Nanobody design against a Deinococcus DUF3509 domain-containing protein

An arginine on a target helix is the most distinctive residue of this site, offering a binder both a charged, hydrogen-bonding tip and a long stem to lie against. The target is a DUF3509 domain-containing protein from Deinococcus, possibly just one domain of it, and the binder is a 120-residue nanobody. All structures and binding effects described here are computed predictions, not measurements.

Target sequence: MDMATFRHQVELADFPAGVEVSAHPEGQGWRLRAQGGSGGLELLLTDGAADMYGDAPAVSAALSQLRRQALAGLPDAHPDGTLERLVFVAD

Starting nanobody: EVQLAESGGGLVEPGGSLRLSCAASGRTGDINGPGWGRQAPGKQRELVATIPNEKFKIYVDSVKGRFTISRDNAKNTVYLQMNSLKPEDTAVYYCNAFPDRNPYGGEQSWGQGTQVTVSS

The two are predicted to dock like this:
């Protein structure tokens, strides 16, 4: 995943104030994270899904879902400090 | 002003399968990002799956590989096929959707829920 593409797509998504959005390499993919308050949400975007649909469309779809959850209220972190995690699936 | 009606819940044994349906009515032309959430007793509602379009499906990690979301646009219906069910899947399952024209300020529409219970 190209970080310039990621940053551009985050900018276009226009997340709510107080929500931090980042991407972290994880295995054969990227862990996208939206955090705010006492909670947050992560979404695993695999390299396979990004290759199948294209980086920009895949990142845009993943960020759109993270943004929708941020607007609806991010889930609280689990008791051990980890965040709820979503997985983008390429069929 | 969209109405969402869930069906297909029930009691099943661990390892069993259920198929949930969510029929949408009312202003269905504005439905965007339909999906499923669930709420177990004493826990907050969590997203289970969403299907932004037929190519992109998103699942919570704990159900990936076991649950499949699908959509029939002609019937305005969203399905959740749940296989290999575990006791921890026990919850009330809610269908949801966002208004198509207001990605920033629209409330999620939720159905009344359907109970899924997985126990031996």
């Amino acid at each position: 995943m190209d970080m310039a593409t990621f940053r551009h797509q985050v900018e276009l998504a226009d997340f709510p104030a107080g929500v931090e959005v980042s991407a972290h390499p994880e295995g054969q993919g990227w862990r996208l994270r939206a955090q705010g308050g006492s909670g947050g949400l992560e979404l695993l975007l695999t390299d396979g899904a990004a290759d199948m649909y294209g980086d920009a469309p895949a990142v845009s779809a993943a960020l759109s879902q993270l943004r929708r959850q941020a607007l609806a209220g991010l889930p609280d972190a689990h008791p051990d400090g980890t965040l709820e995690r979503l997985v983008f699936v390429a069929d | 002003e969209v109405q969402l009606a869930e069906s297909g819940g029930g009691l099943v044994e661990p390892g069993g399968s259920l198929r949930l349906s969510c029929a949408a009515s009312g202003r269905t032309g504005d439905i965007n990002g339909p999906g499923w959430g669930r709420q177990a007793p004493g826990k907050q509602r969590e997203l289970v799956a969403t299907i932004p379009n037929e190519k992109f499906k998103i699942y919570v990690d704990s159900v990936k590989g076991r649950f499949t979301i699908s959509r029939d646009n002609a019937k305005n219906t969203v399905y959740l096929q749940m296989n290999s069910l575990k006791p921890e899947d026990t919850a009330v399952y809610y269908c949801n959707a966002f208004p198509d024209r207001n990605p920033y300020g629209g409330e999620q529409s939720w159905g009344q829920g359907t109970q899924v219970t997985v126990s031996s």

Numbering runs sequentially along each chain, without an antibody scheme. The arginine is target R68, which initially meets binder N32 in CDR1 and F98 in CDR3. In CDR2, binder F56 and I58 lie against a largely hydrophobic target surface that includes L43, Y53, A61, L86 and F88. Alongside, binder K57, Y59 and D61 form backbone hydrogen bonds to target V89, V87 and R85, pairing with the edge of a strand. Each variant is made from the running best, initially this design, and every mutation is in the binder.

The F56L change seems to hurt predicted binding. The CDR2 phenylalanine rests against target Y53, A61 and F88, whereas the leucine variant cannot be placed with confidence. Leucine is hydrophobic but smaller and lacks a flat face, so the inference is that the two target rings prefer an aromatic neighbor.

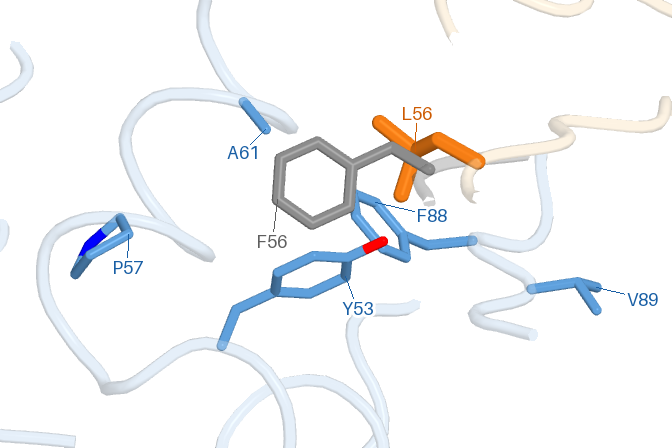
F56L with target Y53, P57, A61, F88 and V89, showing the old side chain in gray, the new one in orange and target residues in blue. These views use one predicted model apiece and draw its polar contacts as dashes; the text follows the consensus of the predictions, so the two can differ.

Predicted binding to the target after P103R and Y104R, both in CDR3, is reduced. Binder P103 only grazes target L71, and Y104 lies against target R67. The variant has no reliable binding orientation. Bringing two arginines toward a helix that already carries R67 and R68 could be repulsive, though neither mutation can be blamed individually.

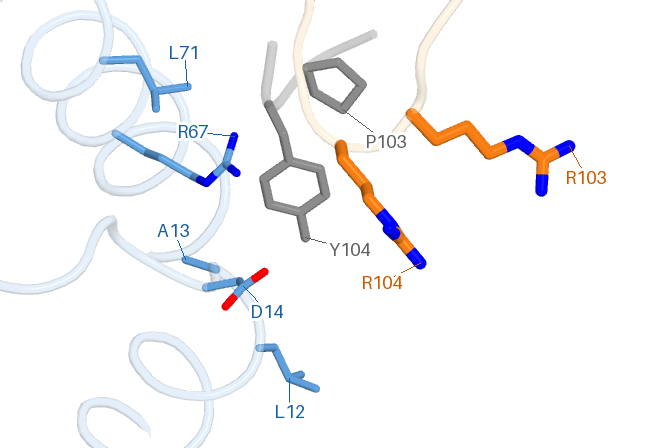
P103R and Y104R with target L12, A13, D14, R67 and L71.

The bottom line on the CDR2 pair K55W and K57Y is poorer predicted binding. Binder K55 touches target Y53 and makes a backbone hydrogen bond to it, while K57 pairs with the V89 backbone and forms a salt bridge with target D91. The aromatic replacements leave the complex uncertain. Losing the salt bridge and adding bulk are both plausible causes.

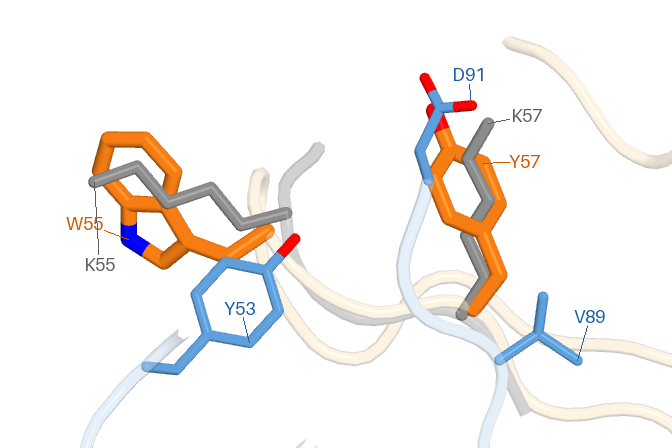
K55W and K57Y with target Y53, V89 and D91.

There is reason to expect that P52M makes binding to the target much stronger. The CDR2 proline has no consistent target contact, and the methionine just brushes target A61. So light a touch hardly explains the size of the gain. A flexible nonpolar side chain may suit the helix surface, and removing proline may also free the loop. P52M is carried forward.

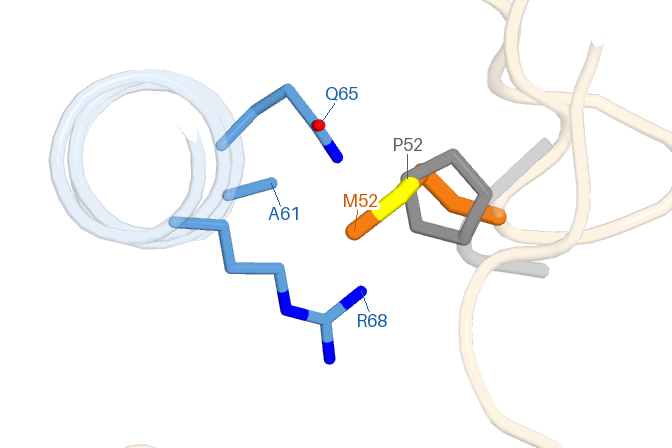
P52M with target A61, Q65 and R68.

The modelled interaction of the variant combining N32E and F56Y loses strength against the running best. In CDR1, glutamate turns a marginal contact with target R68 into a salt bridge. In CDR2, F56 lies against target Y53 and F88, while the tyrosine keeps F88 and exchanges Y53 for A90. The ring's new position could be the cost, but the two effects are not separated. An added salt bridge evidently does not guarantee a better design.

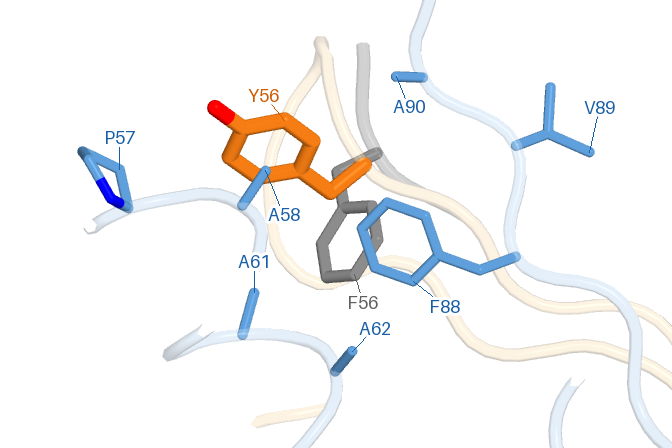
F56Y with target P57, A61, F88, V89 and A90.

Computed against the running best, K55W with Y104D is strongly negative for binding. Beforehand, binder K55 shares a backbone hydrogen bond with target D91, and Y104 rests on target R67. Aspartate might seem a natural partner for that arginine, yet no dependable arrangement of the complex emerges. K55W has now appeared in two losing pairs, which makes it suspect without isolating it.

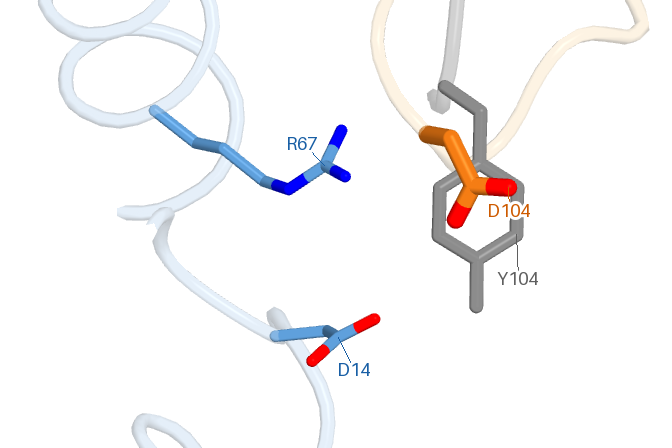
Y104D with target D14 and R67.

The F56Y and F98N changes together seem to hurt predicted binding badly. Tyrosine keeps target Y53 and F88 and adds P57 and A61, but the shorter asparagine in CDR3 scarcely reaches target R68, which F98 lies against. Binder Y104 gains target L63 and binder Q108 gains R68, while binder K55 loses its backbone bond to D91. Extra contacts do not rescue the variant. F56Y is common to this loss and the one with N32E, so its hydroxyl may be poorly accommodated.

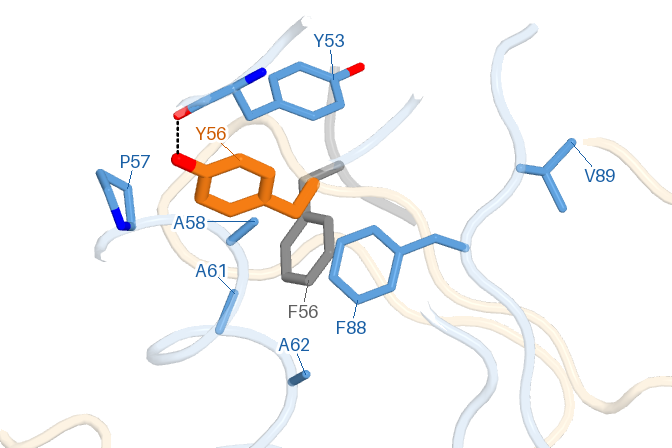
F56Y with target Y53, P57, A61, A62 and F88.

Predicted binding to the target after I58F is improved. Both CDR2 side chains contact target L43, Q65 and F88, but phenylalanine exchanges L86 for A62, suggesting that the larger ring better fills the space between helix and strands. Its neighbors adjust too. Binder M52 gains target Q65, T50 trades Q65 for a hydrogen bond to R68, and L47 reaches target L41. Binder K55 loses its backbone bond to D91, and D61 stops packing against R85. I58F joins P52M in the running best.

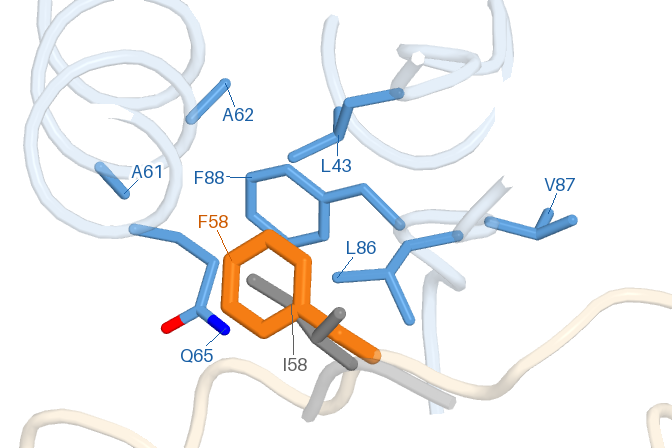
I58F with target L43, A62, Q65, L86 and F88.

For Q108R, the bottom line is poorer predicted binding. The CDR3 glutamine rests on target A72, whereas arginine hydrogen bonds to target Q69. Binder N32 gains a hydrogen bond to target R68, but G33 and T50 lose theirs, and binder Q44 loses its bond to the target D76 backbone. A long cation near R68 may unsettle the surrounding polar contacts.

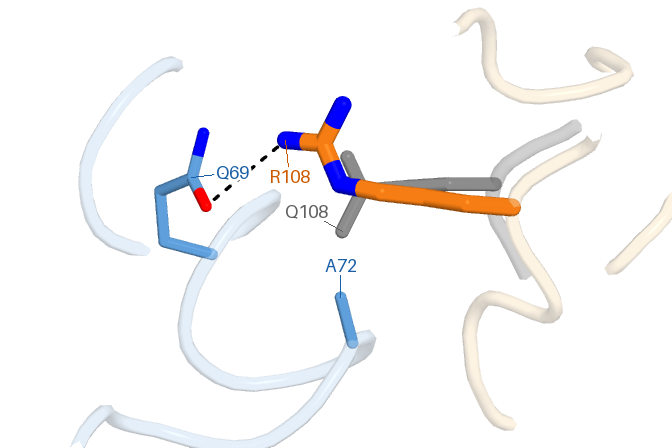
Q108R with target Q69 and A72.

There is reason to expect that T50S with Y59F, both in CDR2, makes binding neither stronger nor weaker. Serine retains the hydrogen bond to target R68 and adds one to Q65. Phenylalanine, like tyrosine, pairs with the target V87 backbone and lies against V89, so the tyrosine hydroxyl appears dispensable. With the main contacts preserved and no clear gain, neither mutation is kept.

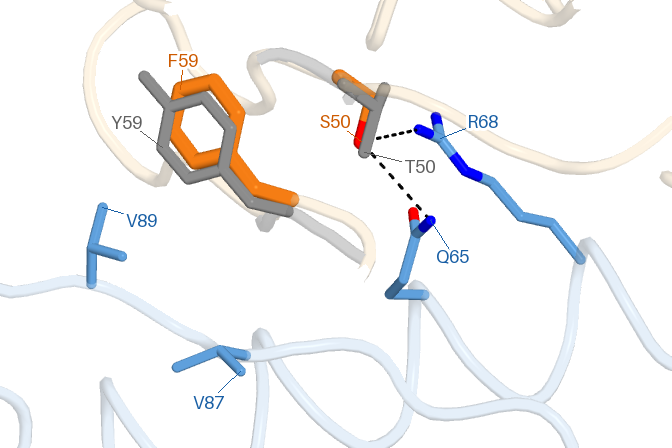
T50S and Y59F with target Q65, R68, V87 and V89.

The modelled interaction of the Y59R variant keeps about the strength of the running best. Arginine preserves the V87 backbone bond and V89 contact and adds a salt bridge with target D91. Binder D61 regains its packing on R85, but binder G33, K64 and Q108 lose their contacts with target R68, V89 and A72, respectively. The gains and losses may cancel, and an exposed salt bridge is often worth little. Y59 stays.

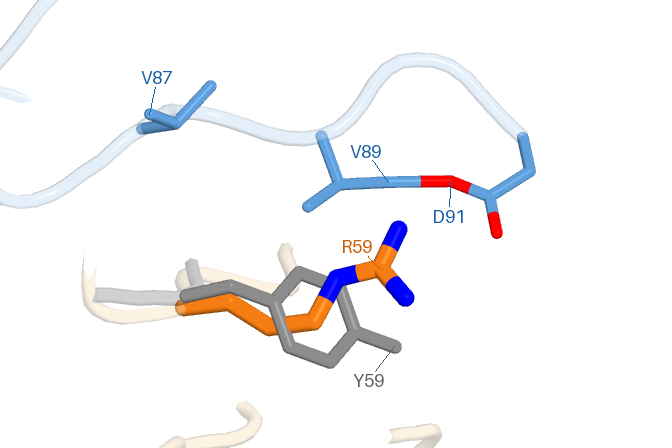
Y59R with target V87, V89 and D91.

Computed against the running best, T50Q with F98N is essentially flat for binding. Glutamine hydrogen bonds to target Q65 and lies along R68 in place of threonine's hydrogen bond, while asparagine again makes only glancing contact with R68. Binder D61 gains target R85, L47 loses L41 and Q69, and Q108 loses A72. The F98 ring is therefore not essential in every setting, perhaps because Q50 takes over some of its packing. The pair is not kept.

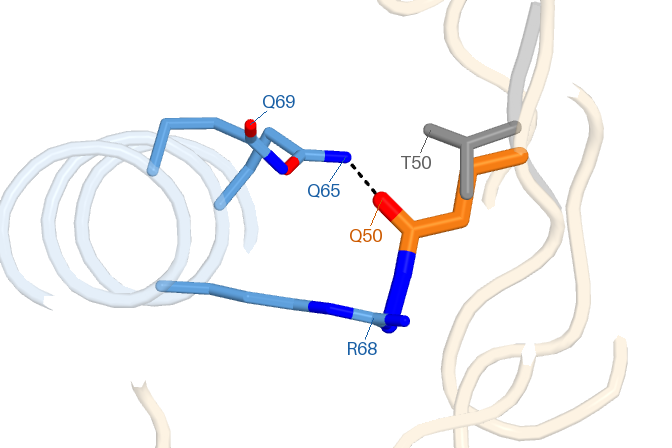
T50Q with target Q65, R68 and Q69.

The M52T change seems to hurt predicted binding. In the running best, methionine now extends across target A61, Q65 and R68, whereas threonine holds no lasting contact. Binder F98 gains target A72, but the hydrogen bonds from T50 to R68 and from Q44 to D76 disappear. Since both proline and threonine fare worse than methionine, reach along the helix probably matters beyond simply removing proline.

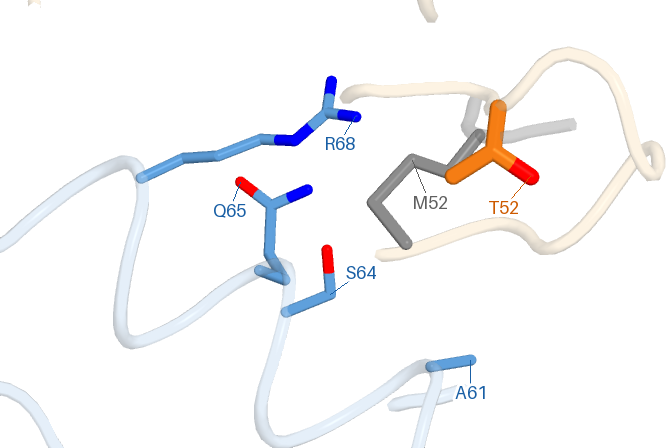
M52T with target A61, S64, Q65 and R68.

Predicted binding to the target after F58Y and F98Y is sharply reduced. Binder F58 sits among target L43, A62, Q65 and F88, and F98 lies on R68. With a hydroxyl added to each ring, the nanobody has no trustworthy placement. The largely nonpolar pocket around position 58 looks the less accommodating site, although this pair alone cannot establish that.

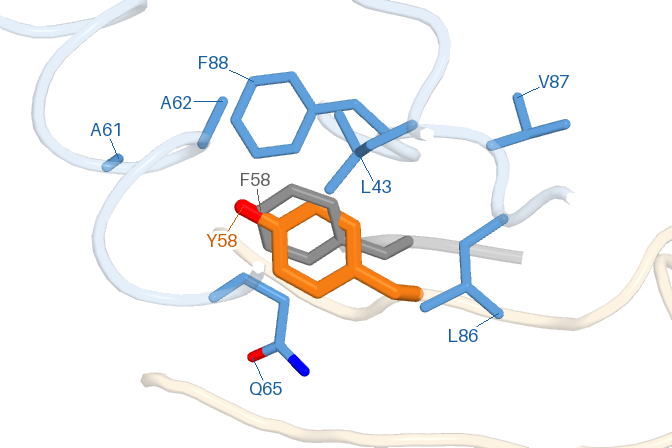
F58Y with target L43, A62, Q65 and F88.

With F98Y alone, the bottom line is that predicted binding is about unaffected. Tyrosine stays against target R68 and adds a hydrogen bond to Q69, while binder Q108 loses A72. F98 is retained. Because this hydroxyl is tolerated in the same background, F58Y is the likely cause of the preceding loss, perhaps through crowding or burial of a polar group.

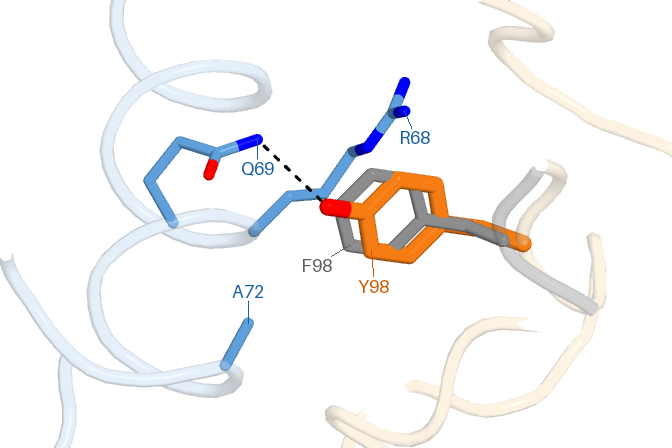
F98Y with target R68, Q69 and A72.

There is reason to expect that P99L with Y104N makes binding stronger. Neither CDR3 residue has a persistent target contact in the running best. Afterward, leucine still has none and asparagine merely skims target L71. Binder G33 loses its backbone bond to R68, and L47 loses target L41 and Q69. These contacts do not explain the gain, which might reflect the shape of the loop. Both mutations are carried forward, with the credit undivided.

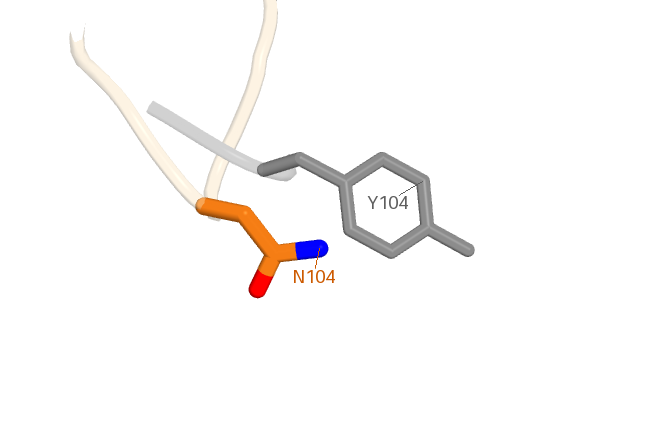
Y104N, with no target residue near enough to be drawn.

The modelled interaction of the variant combining Y59R and F98I loses a great deal of strength against the running best. Arginine keeps target V87 and V89 but this time forms no salt bridge, and isoleucine still touches R68. Binder T50 loses its hydrogen bond to R68, K57 its salt bridge with D91, and K64 its contact with V87. Y59R alone was neutral in an earlier background, so suspicion falls on the branched isoleucine or on the combination.

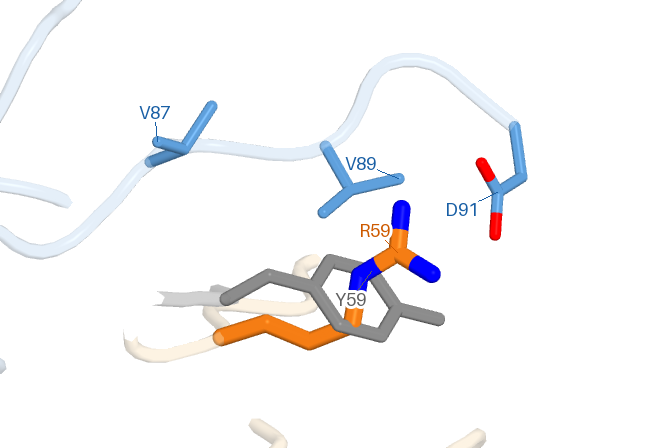
Y59R with target V87, V89 and D91.

Computed against the running best that now includes P99L and Y104N, Q108R is negative for binding. Arginine again exchanges packing on target A72 for a hydrogen bond to Q69. Binder L47 gains target L41, Q69 and E84, but M52 loses Q65 and T50 once more loses its bond to R68. The repeat supports the inference that arginine here disturbs the contacts along the helix.

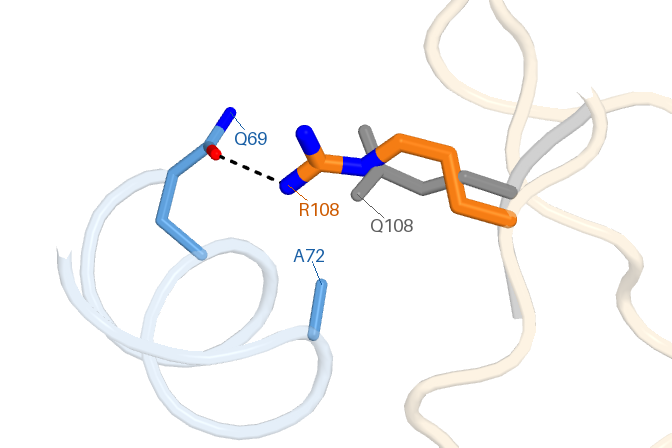
Q108R with target Q69 and A72.

The best design overall carries P52M, I58F, P99L and Y104N. It is predicted to bind far better than the starting nanobody, with a confidently modelled interface.

Final nanobody: EVQLAESGGGLVEPGGSLRLSCAASGRTGDINGPGWGRQAPGKQRELVATIMNEKFKFYVDSVKGRFTISRDNAKNTVYLQMNSLKPEDTAVYYCNAFLDRNPNGGEQSWGQGTQVTVSS

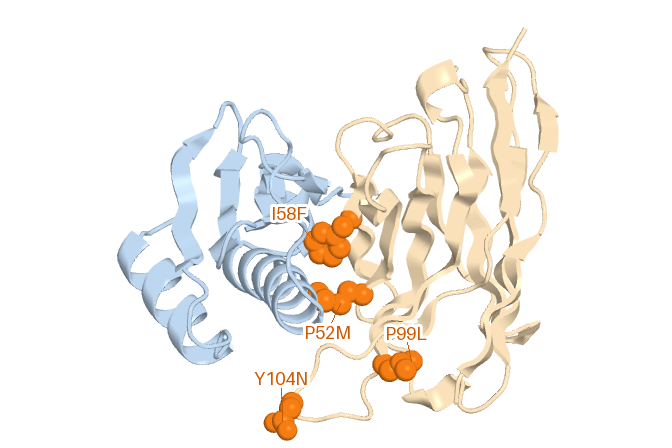
The whole final complex, with the target in pale blue, the binder in pale orange and the side chains that differ from the start as orange spheres.

For this target, the predictions favor an interface built around CDR2 with nonpolar side chains of the right shape. Position 52 suits a long, flexible methionine spanning target A61, S64, Q65 and R68. Position 56 suits phenylalanine against Y53, A61 and F88, and position 58 suits phenylalanine among L43, A62, Q65 and F88. Beside this core, the favored designs retain backbone pairing from binder 57, 59 and 61 to target V89, V87 and R85, with K57 facing D91. Position 59 tolerates several large side chains that can lie against V89.

Target R68 is met by a hydrogen bond from binder T50, backbone bonds from N32 and I51, and the ring of F98, where tyrosine also serves. Glutamine is preferred to arginine at 108 beside target A72, and L99 and N104 are favored as a pair for reasons that remain unclear.

The predictions argue against a short side chain at 52, leucine at 56, arginine at 108 and, probably, tyrosine at 58. Tyrosine at 56, tryptophan at 55, isoleucine at 98 and charged residues at 103 or 104 deserve caution, although each appears only in combinations. Neither of the added salt bridges comes with a predicted gain, so the better prospect is to fit the hydrophobic surface while preserving the strand pairing and the contacts around R68.